Side-chain swaps in a nanobody designed against a RelE family toxin

The target is a type II toxin-antitoxin system RelE family toxin from Dolichospermum: MNEGKQYKLKIKKSARKELLKLQPKFFKQVMSKIITLLDNPQPQDYKSLKGCPDLYRVDQGEFRIIYTIQEEEIEIFRVGKRNDDEVYENL

The starting binder is a nanobody, numbered sequentially along its chain: QVQLQESGGGLEQPGGSLRLSCATSGVDFDDSLIGWYRQAPGKQRELVATFLPSGRKKYADFVEGRFTISRDNAKNTVYLQMNGLRPEDTAVYYCHAARFLLSTGGTYDYWGQGTQVTVSS

Predicted complex (target, then binder):
Amino acid sequence: MNEGKQYKLKIKKSARKELLKLQPKFFKQVMSKIITLLDNPQPQDYKSLKGCPDLYRVDQGEFRIIYTIQEEEIEIFRVGKRNDDEVYENL
Amino acid sequence: QVQLQESGGGLEQPGGSLRLSCATSGVDFDDSLIGWYRQAPGKQRELVATFLPSGRKKYADFVEGRFTISRDNAKNTVYLQMNGLRPEDTAVYYCHAARFLLSTGGTYDYWGQGTQVTVSS
Repeated sequence: MNEGKQYKLKIKKSARKELLKLQPKFFKQVMSKIITLLDNPQPQDYKSLKGCPDLYRVDQGEFRIIYTIQEEEIEIFRVGKRNDDEVYENL
Repeated sequence: QVQLQESGGGLEQPGGSLRLSCATSGVDFDDSLIGWYRQAPGKQRELVATFLPSGRKKYADFVEGRFTISRDNAKNTVYLQMNGLRPEDTAVYYCHAARFLLSTGGTYDYWGQGTQVTVSS
């Protein structure tokens, strides 16, 4: 976490809806990954988003989590399977 | 469909001010990056200022407190107030929006046509 910072967690309303659609097994796995971001916002598997300052992604199994790090807050913007919405949005 | 239309550019003297506007449609300010880039002749396009989807603002270092990004959600409009203009601020200023992509882990970017800002030397 911790260059002396305490991170707060925010989950955007649309991301909360995406999380609540997950089957319980996947919800547990994905939420566990999100919680570890509070201890380490840039884990070894993170990637920066191209063209988007301070936006990041991490994966948990088939699921991708898109988030930002803002000073002392982590905010989750998207959660979903890597190919669910992206094919439709790229068309 | 996303549409971005800039206005407010023009010619100004050093130390002067301009206010750029970007009328948007199809952009959800809560789910997108929305902000401003610029491109001077012979240079690469560079970030000036942006809203993160959370509403937080981010500025490039060269702004040095001279520019302020703001938005009017009811009018779907984002603004760039430019004060203390310098000749090196001469560039085409572009409105930019970006959506998050799950498949690539990146963004899909939308650009306006740009508005010219010229600061006399």

Nothing here is measured: every structure and every effect on binding is a model's prediction.

1. The predicted change in binding for G105→P, in the binder's CDR3, is a decrease. G105 only grazes target L49, R57 and R64, and with proline the model finds no reliable docking. Proline may restrict a backbone that needs to bend here. The starting binder remains the parent, the best design so far.

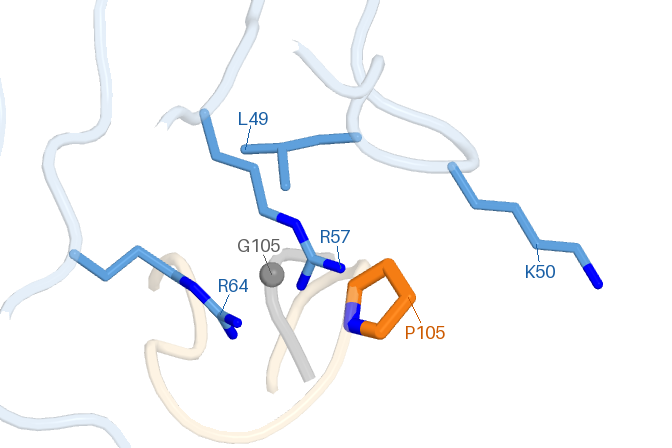
G105→P near target L49, K50, R57 and R64, with the old side chain gray, the new one orange and target residues blue. Throughout, dashed lines are the polar contacts of just the one model drawn; only those that persist from model to model count as bonds in the text.

2. The binder is modified in CDR3 through L102→Y and G105→Q, and its predicted affinity falls. L102 lies against target R64, I66, R78, G80 and R82, and its backbone hydrogen-bonds to R64. Both replacements add bulk, but the variant has no dependable placement, and neither swap can be blamed alone. The parent stays.

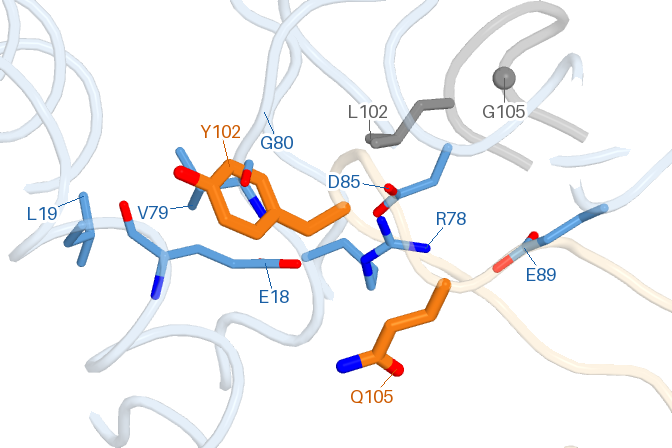
L102→Y and G105→Q, laid onto the parent's pose, near target R78, V79, G80 and D85.

3. Following L33→M in CDR1, computed affinity is maintained at about the parent's level. Leucine rests on target C52 and L55, while methionine touches only C52. One flexible nonpolar side chain seems to stand in adequately for the other, and the parent is unchanged.

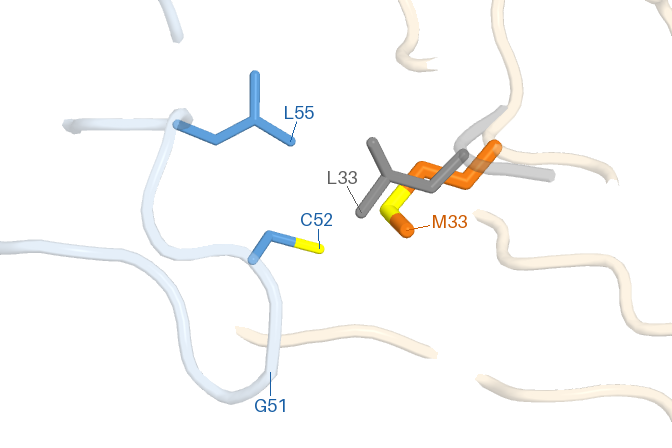
L33→M beside target G51, C52 and L55.

4. Per the model, L101→I in CDR3 probably leaves recognition of the target intact. Leucine brushes target I66 and isoleucine brushes D85. With so little contact, the branching of the side chain appears to matter little. The swap is not kept.

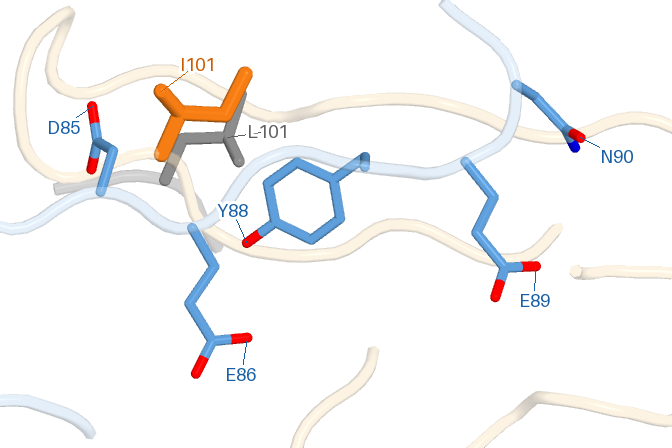
L101→I near target D85, E86 and Y88.

5. The modelled grip of the G105→A variant loosens. Alanine adds only a methyl group, yet the light contacts with target L49, R57 and R64 give way to an uncertain docking. The starting pose may depend on glycine's small size or backbone freedom, and the parent keeps it.

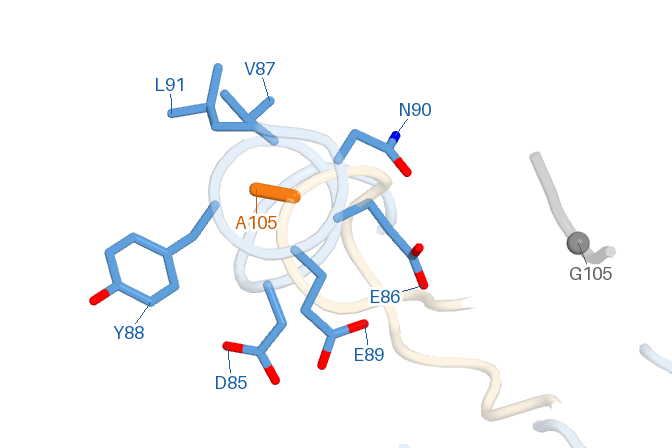
G105→A, laid onto the parent's pose, with target D85 through L91.

6. The calculations indicate that S54→H in CDR2, together with S103→Y in CDR3, disfavors complex formation. Binder S54 lightly touches target Q70, E75 and F77, while the S103 backbone hydrogen-bonds to target R64 and R82. Rings in place of these serines could crowd either site, but no reliable complex emerges to show which. Both swaps are dropped.

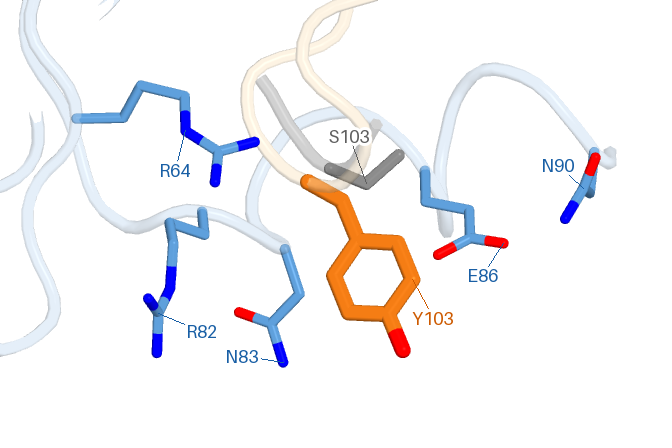
S103→Y near target R64, R82, N83 and E86.

7. For L101→P with G105→P, the predicted change in binding is a decrease. Neither original residue makes much contact, and the variant cannot be placed with confidence. Two prolines may over-constrain CDR3, although G105→P alone already gives this kind of result. The parent stands.

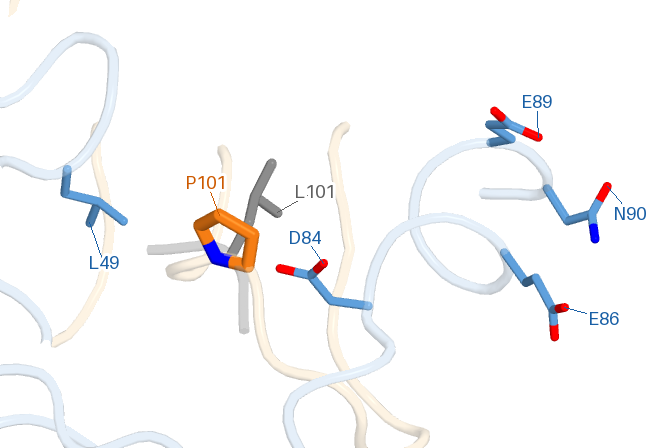
L101→P with target L49, D84, E86 and E89.

8. With D31→Q in CDR1 and P53→F in CDR2, the binder's predicted affinity rises sharply. D31 rests against target K12, whereas the longer, neutral Q31 hydrogen-bonds to the helix residue S14 and lies on F77. Binder P53 touches F77, but F53 spreads over target C52, L55 and F77 and bonds through its backbone to target D54. Binder S54 also gains hydrogen bonds to D54 and contact with T68. Binder K58 leaves target P53, and L102 and S103 lose their hold on R82. An aromatic ring covering a nonpolar patch, with polar bonds alongside, plausibly outweighs these losses, though the credit belongs to the pair. This design becomes the parent.

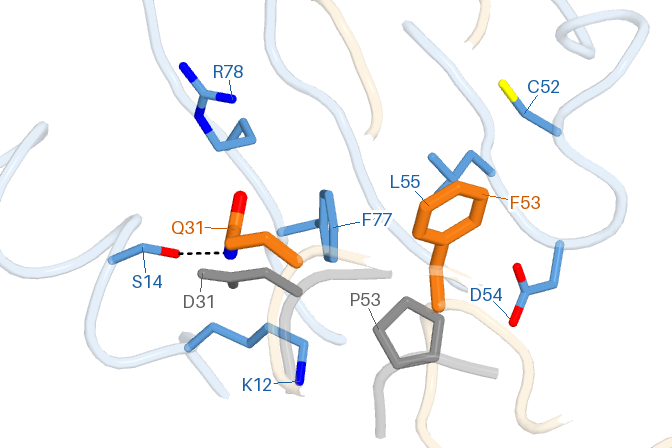
P53→F and D31→Q with target K12, S14, C52, D54, L55 and F77.

9. Computed affinity following F100→L and S103→A, both in CDR3, decreases greatly relative to the new parent. F100 covers target L49, C52, L55, I66 and F77, and S103 now hydrogen-bonds to target D85 through its backbone and to E89 through its side chain. Leucine offers less nonpolar surface and alanine has no hydroxyl, so either could explain why no credible complex forms. The parent is retained.

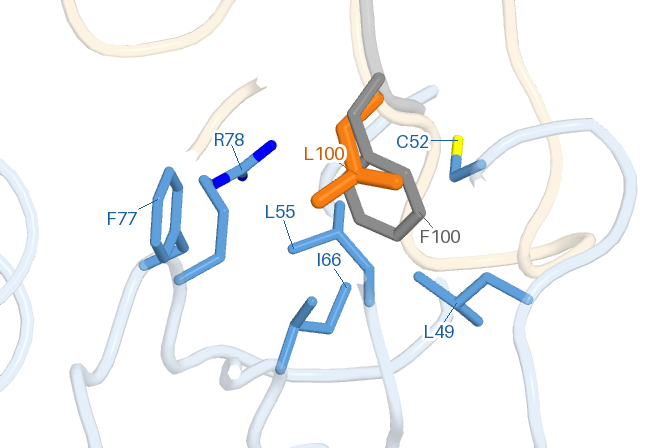
F100→L among target L49, C52, L55, I66, F77 and R78.

10. According to the model, G105→Q probably leaves recognition about as it is. Glycine here skims target L49, K50 and C52. Glutamine lies along L49, R57 and R64 and hydrogen-bonds to R57, while binder R99 loses contact with target Y88, so gains and losses may cancel. Glycine is evidently not essential in this parent, but the swap is not adopted.

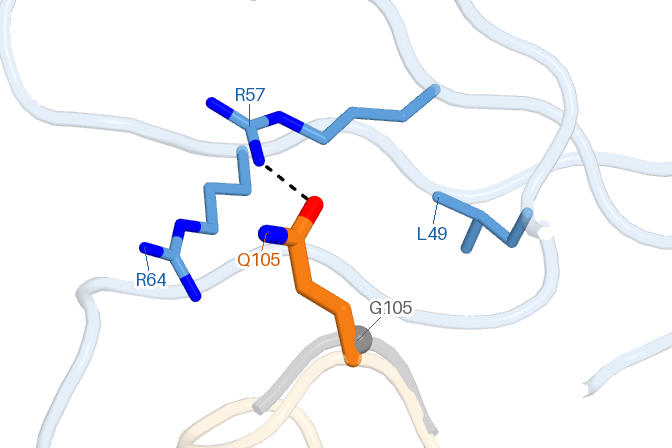
G105→Q beside target L49, R57 and R64.

11. The modelled grip of the variant carrying L102→Y and G105→Q tightens. Tyrosine keeps leucine's packing against target R64, I66, R78 and G80, reaches D84, and hydrogen-bonds to the backbone of G80 and K81. Its own backbone bonds to E86 in place of R64 and D85. Q105 again bonds to target R57, binder F53 gains contact with target P53, and S103 trades its bond to D85 for packing. Since Q105 alone is neutral, the gain probably comes from tyrosine's ring and hydroxyl, perhaps with Q105's help. The same pair is unfavorable in design 2, which suggests that it relies on the setting created by Q31 and F53. Both swaps enter the parent.

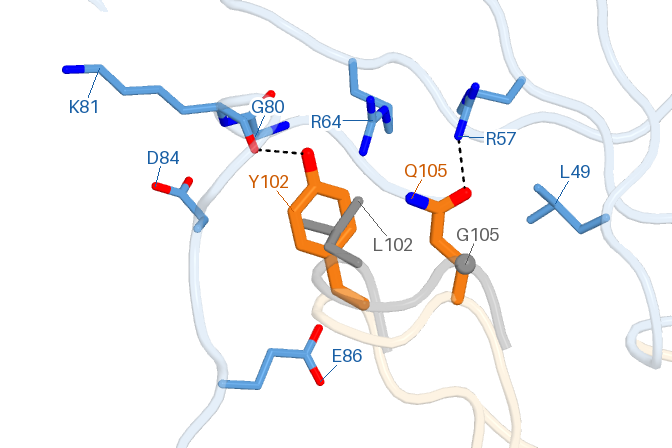
L102→Y and G105→Q with target L49, R57, R64, G80, K81, D84 and E86.

12. The calculations indicate that L101→R is roughly neutral toward complex formation. Leucine grazes target E86, arginine grazes E89, and binder Y102 slips off target R64. A positive charge could suit this acidic loop, but no salt bridge appears. The parent keeps leucine.

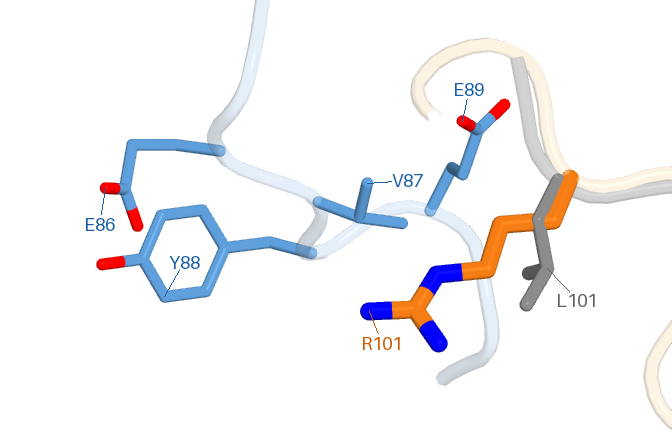
L101→R near target E86, V87, Y88 and E89.

13. The predicted change in binding for F53→L in CDR2 with G106→E in CDR3 is a large decrease. Binder F53 covers target C52, P53, L55 and F77, while G106 just reaches C52. The variant has no trustworthy docking. Removing the ring or adding a charge near this patch could each be responsible, and neither swap is kept.

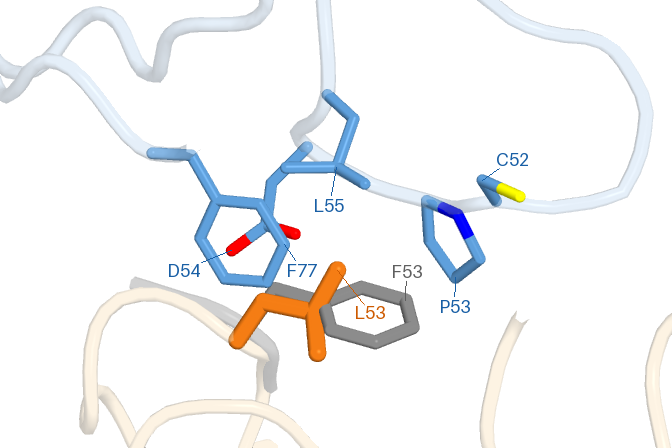
F53→L, laid onto the parent's pose, with target C52, P53, D54, L55 and F77.

14. The binder is modified through L33→M, and its predicted affinity rises. Leucine and methionine both rest on target P53, and binder F53 loses its contact with that proline, so the contacts do not explain the gain. Neutral in design 3, this swap too appears to depend on its surroundings. M33 is carried into the parent.

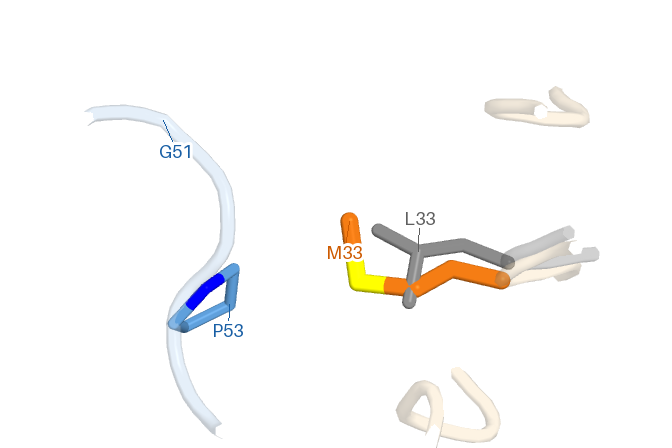
L33→M beside target G51 and P53.

15. Computed affinity following F53→L alone decreases greatly. Phenylalanine spans target C52, L55 and F77, with a backbone bond to D54, whereas leucine yields no convincing complex. Leucine is also nonpolar, so the patch seems to need the ring's breadth or flatness. This swap could by itself account for design 13. The parent keeps F53.

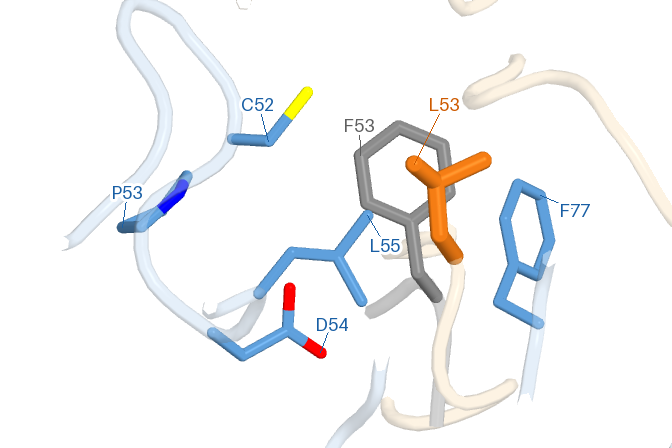
F53→L with target C52, P53, D54, L55 and F77.

16. Per the model, S54→T with S103→G probably impairs recognition severely. Threonine preserves the hydrogen bonds to target D54 and the contact with T68, but loses serine's backbone bond and packing at Q70. Glycine gives up packing on target D85 and E86, though its backbone and that of binder T104 bond to D85. Binder R56 also leaves Q70, and F100 leaves F77 and R78. An added methyl or a looser CDR3 may shift the binder off the target's strands, but the two effects cannot be separated. The parent is unchanged.

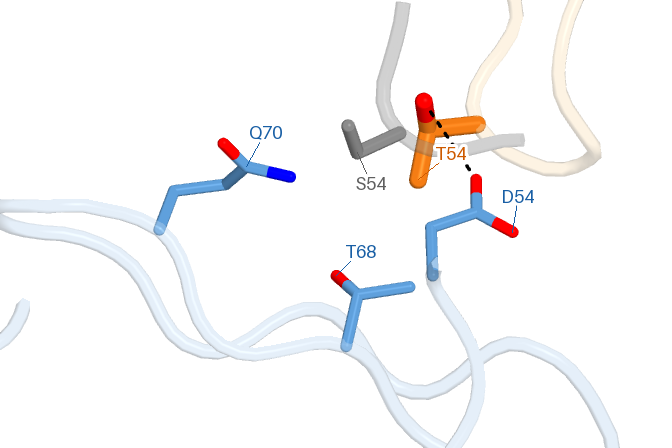
S54→T beside target D54, T68 and Q70.

17. The modelled grip of the variant with F53→L and F100→I loosens markedly. The two rings share target C52, L55 and F77, and F100 extends to L49, I66 and R78. With smaller aliphatic side chains at both positions, the model cannot settle on a docking. F53→L is already costly alone, so the share of F100→I is unknown. Both swaps are discarded.

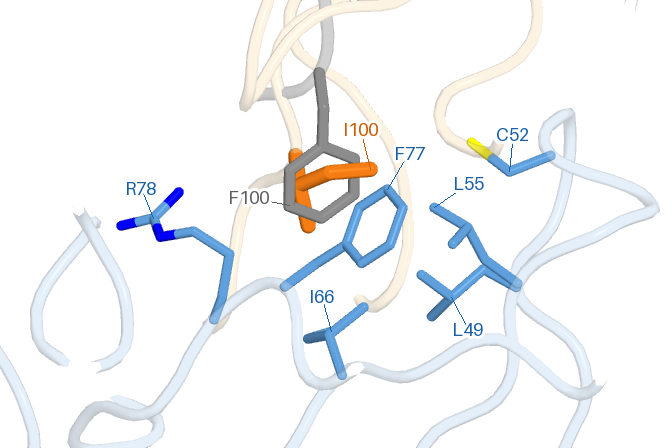
F100→I among target L49, C52, L55, I66, F77 and R78.

18. The calculations indicate that F53→L with T107→S in CDR3 strongly disfavors complex formation. T107 has only slight contact with target G51 and C52, and the variant again lacks a reliable placement. Loss of the F53 ring from C52, L55 and F77 is sufficient explanation, so little is learned about serine. The parent stands.

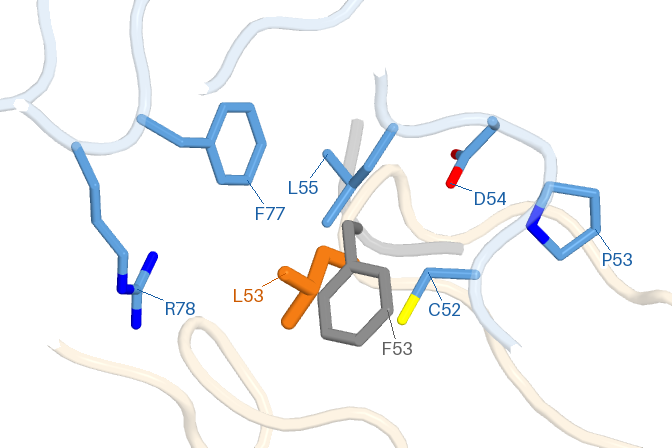
F53→L with target C52, L55, F77 and R78.

19. For L101→P with Y102→D, the predicted change in binding is a large decrease. Position 101 moves from target Y88 to V87. Aspartate merely brushes target R78, giving up tyrosine's packing on I66 and G80 and its hydrogen bonds to G80, K81 and E86. Binder Q105 loses its bond to R57, and S54 its packing on Q70. A short acid seems a poor substitute for the ring despite the nearby arginine, though proline may also distort the loop. Neither swap is kept.

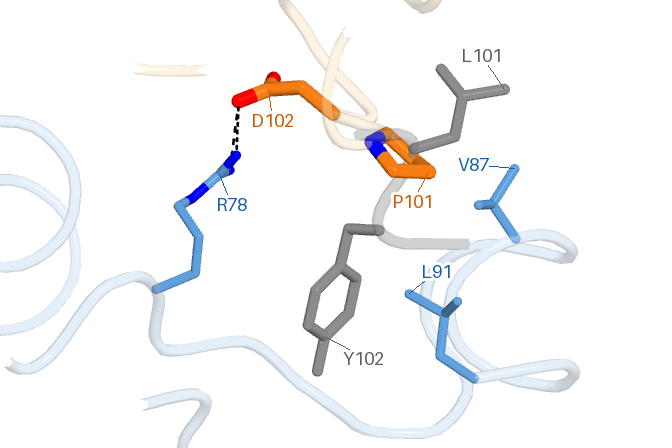
Y102→D and L101→P, with the parent laid onto the new pose, near target R78, V87 and L91.

The best design overall is design 14, which carries D31→Q, L33→M, P53→F, L102→Y and G105→Q. It is predicted to bind far better than the starting binder, and its interface is modelled with confidence.

Its sequence is: QVQLQESGGGLEQPGGSLRLSCATSGVDFDQSMIGWYRQAPGKQRELVATFLFSGRKKYADFVEGRFTISRDNAKNTVYLQMNGLRPEDTAVYYCHAARFLYSTQGTYDYWGQGTQVTVSS

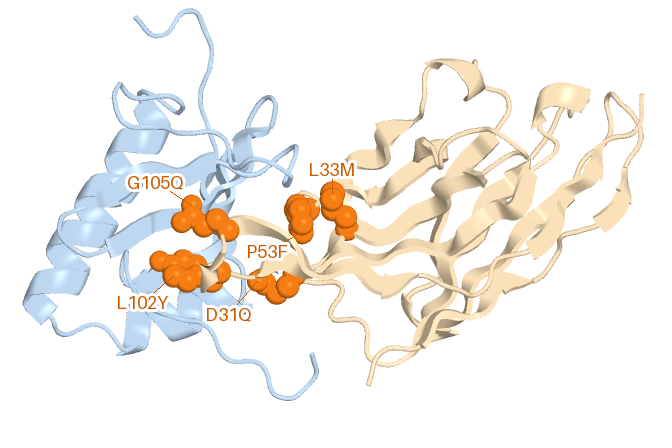
The whole final complex, with the target pale blue, the binder pale orange and the side chains that differ from the start as orange spheres.

The predictions favor aromatic side chains across the target's nonpolar surface. Binder F53 covers target C52, L55 and F77, and F100 overlaps that patch and extends to L49, I66 and R78. Y102 lies on I66, R78 and G80 and hydrogen-bonds to the target backbone. The evidence is firmest for F53, since positions 100 and 102 are changed only alongside other swaps.

Around these rings, the favored design places polar side chains: D30 in a salt bridge with target K12, Q31 bonding to S14 and R78, a small serine at 54 bonding to D54 and Q70, and Q105 bonding to R57. Methionine at 33 helps modestly or not at all, depending on the parent, and position 101 tolerates isoleucine or arginine where tried.

The predictions weigh against leucine at 53. Less conclusively, they weigh against shrinking F100, shortening Y102 to an acid, replacing S54 or S103, and putting proline into CDR3. They favor the larger side chains at 102 and 105 only once Q31 and F53 are in place.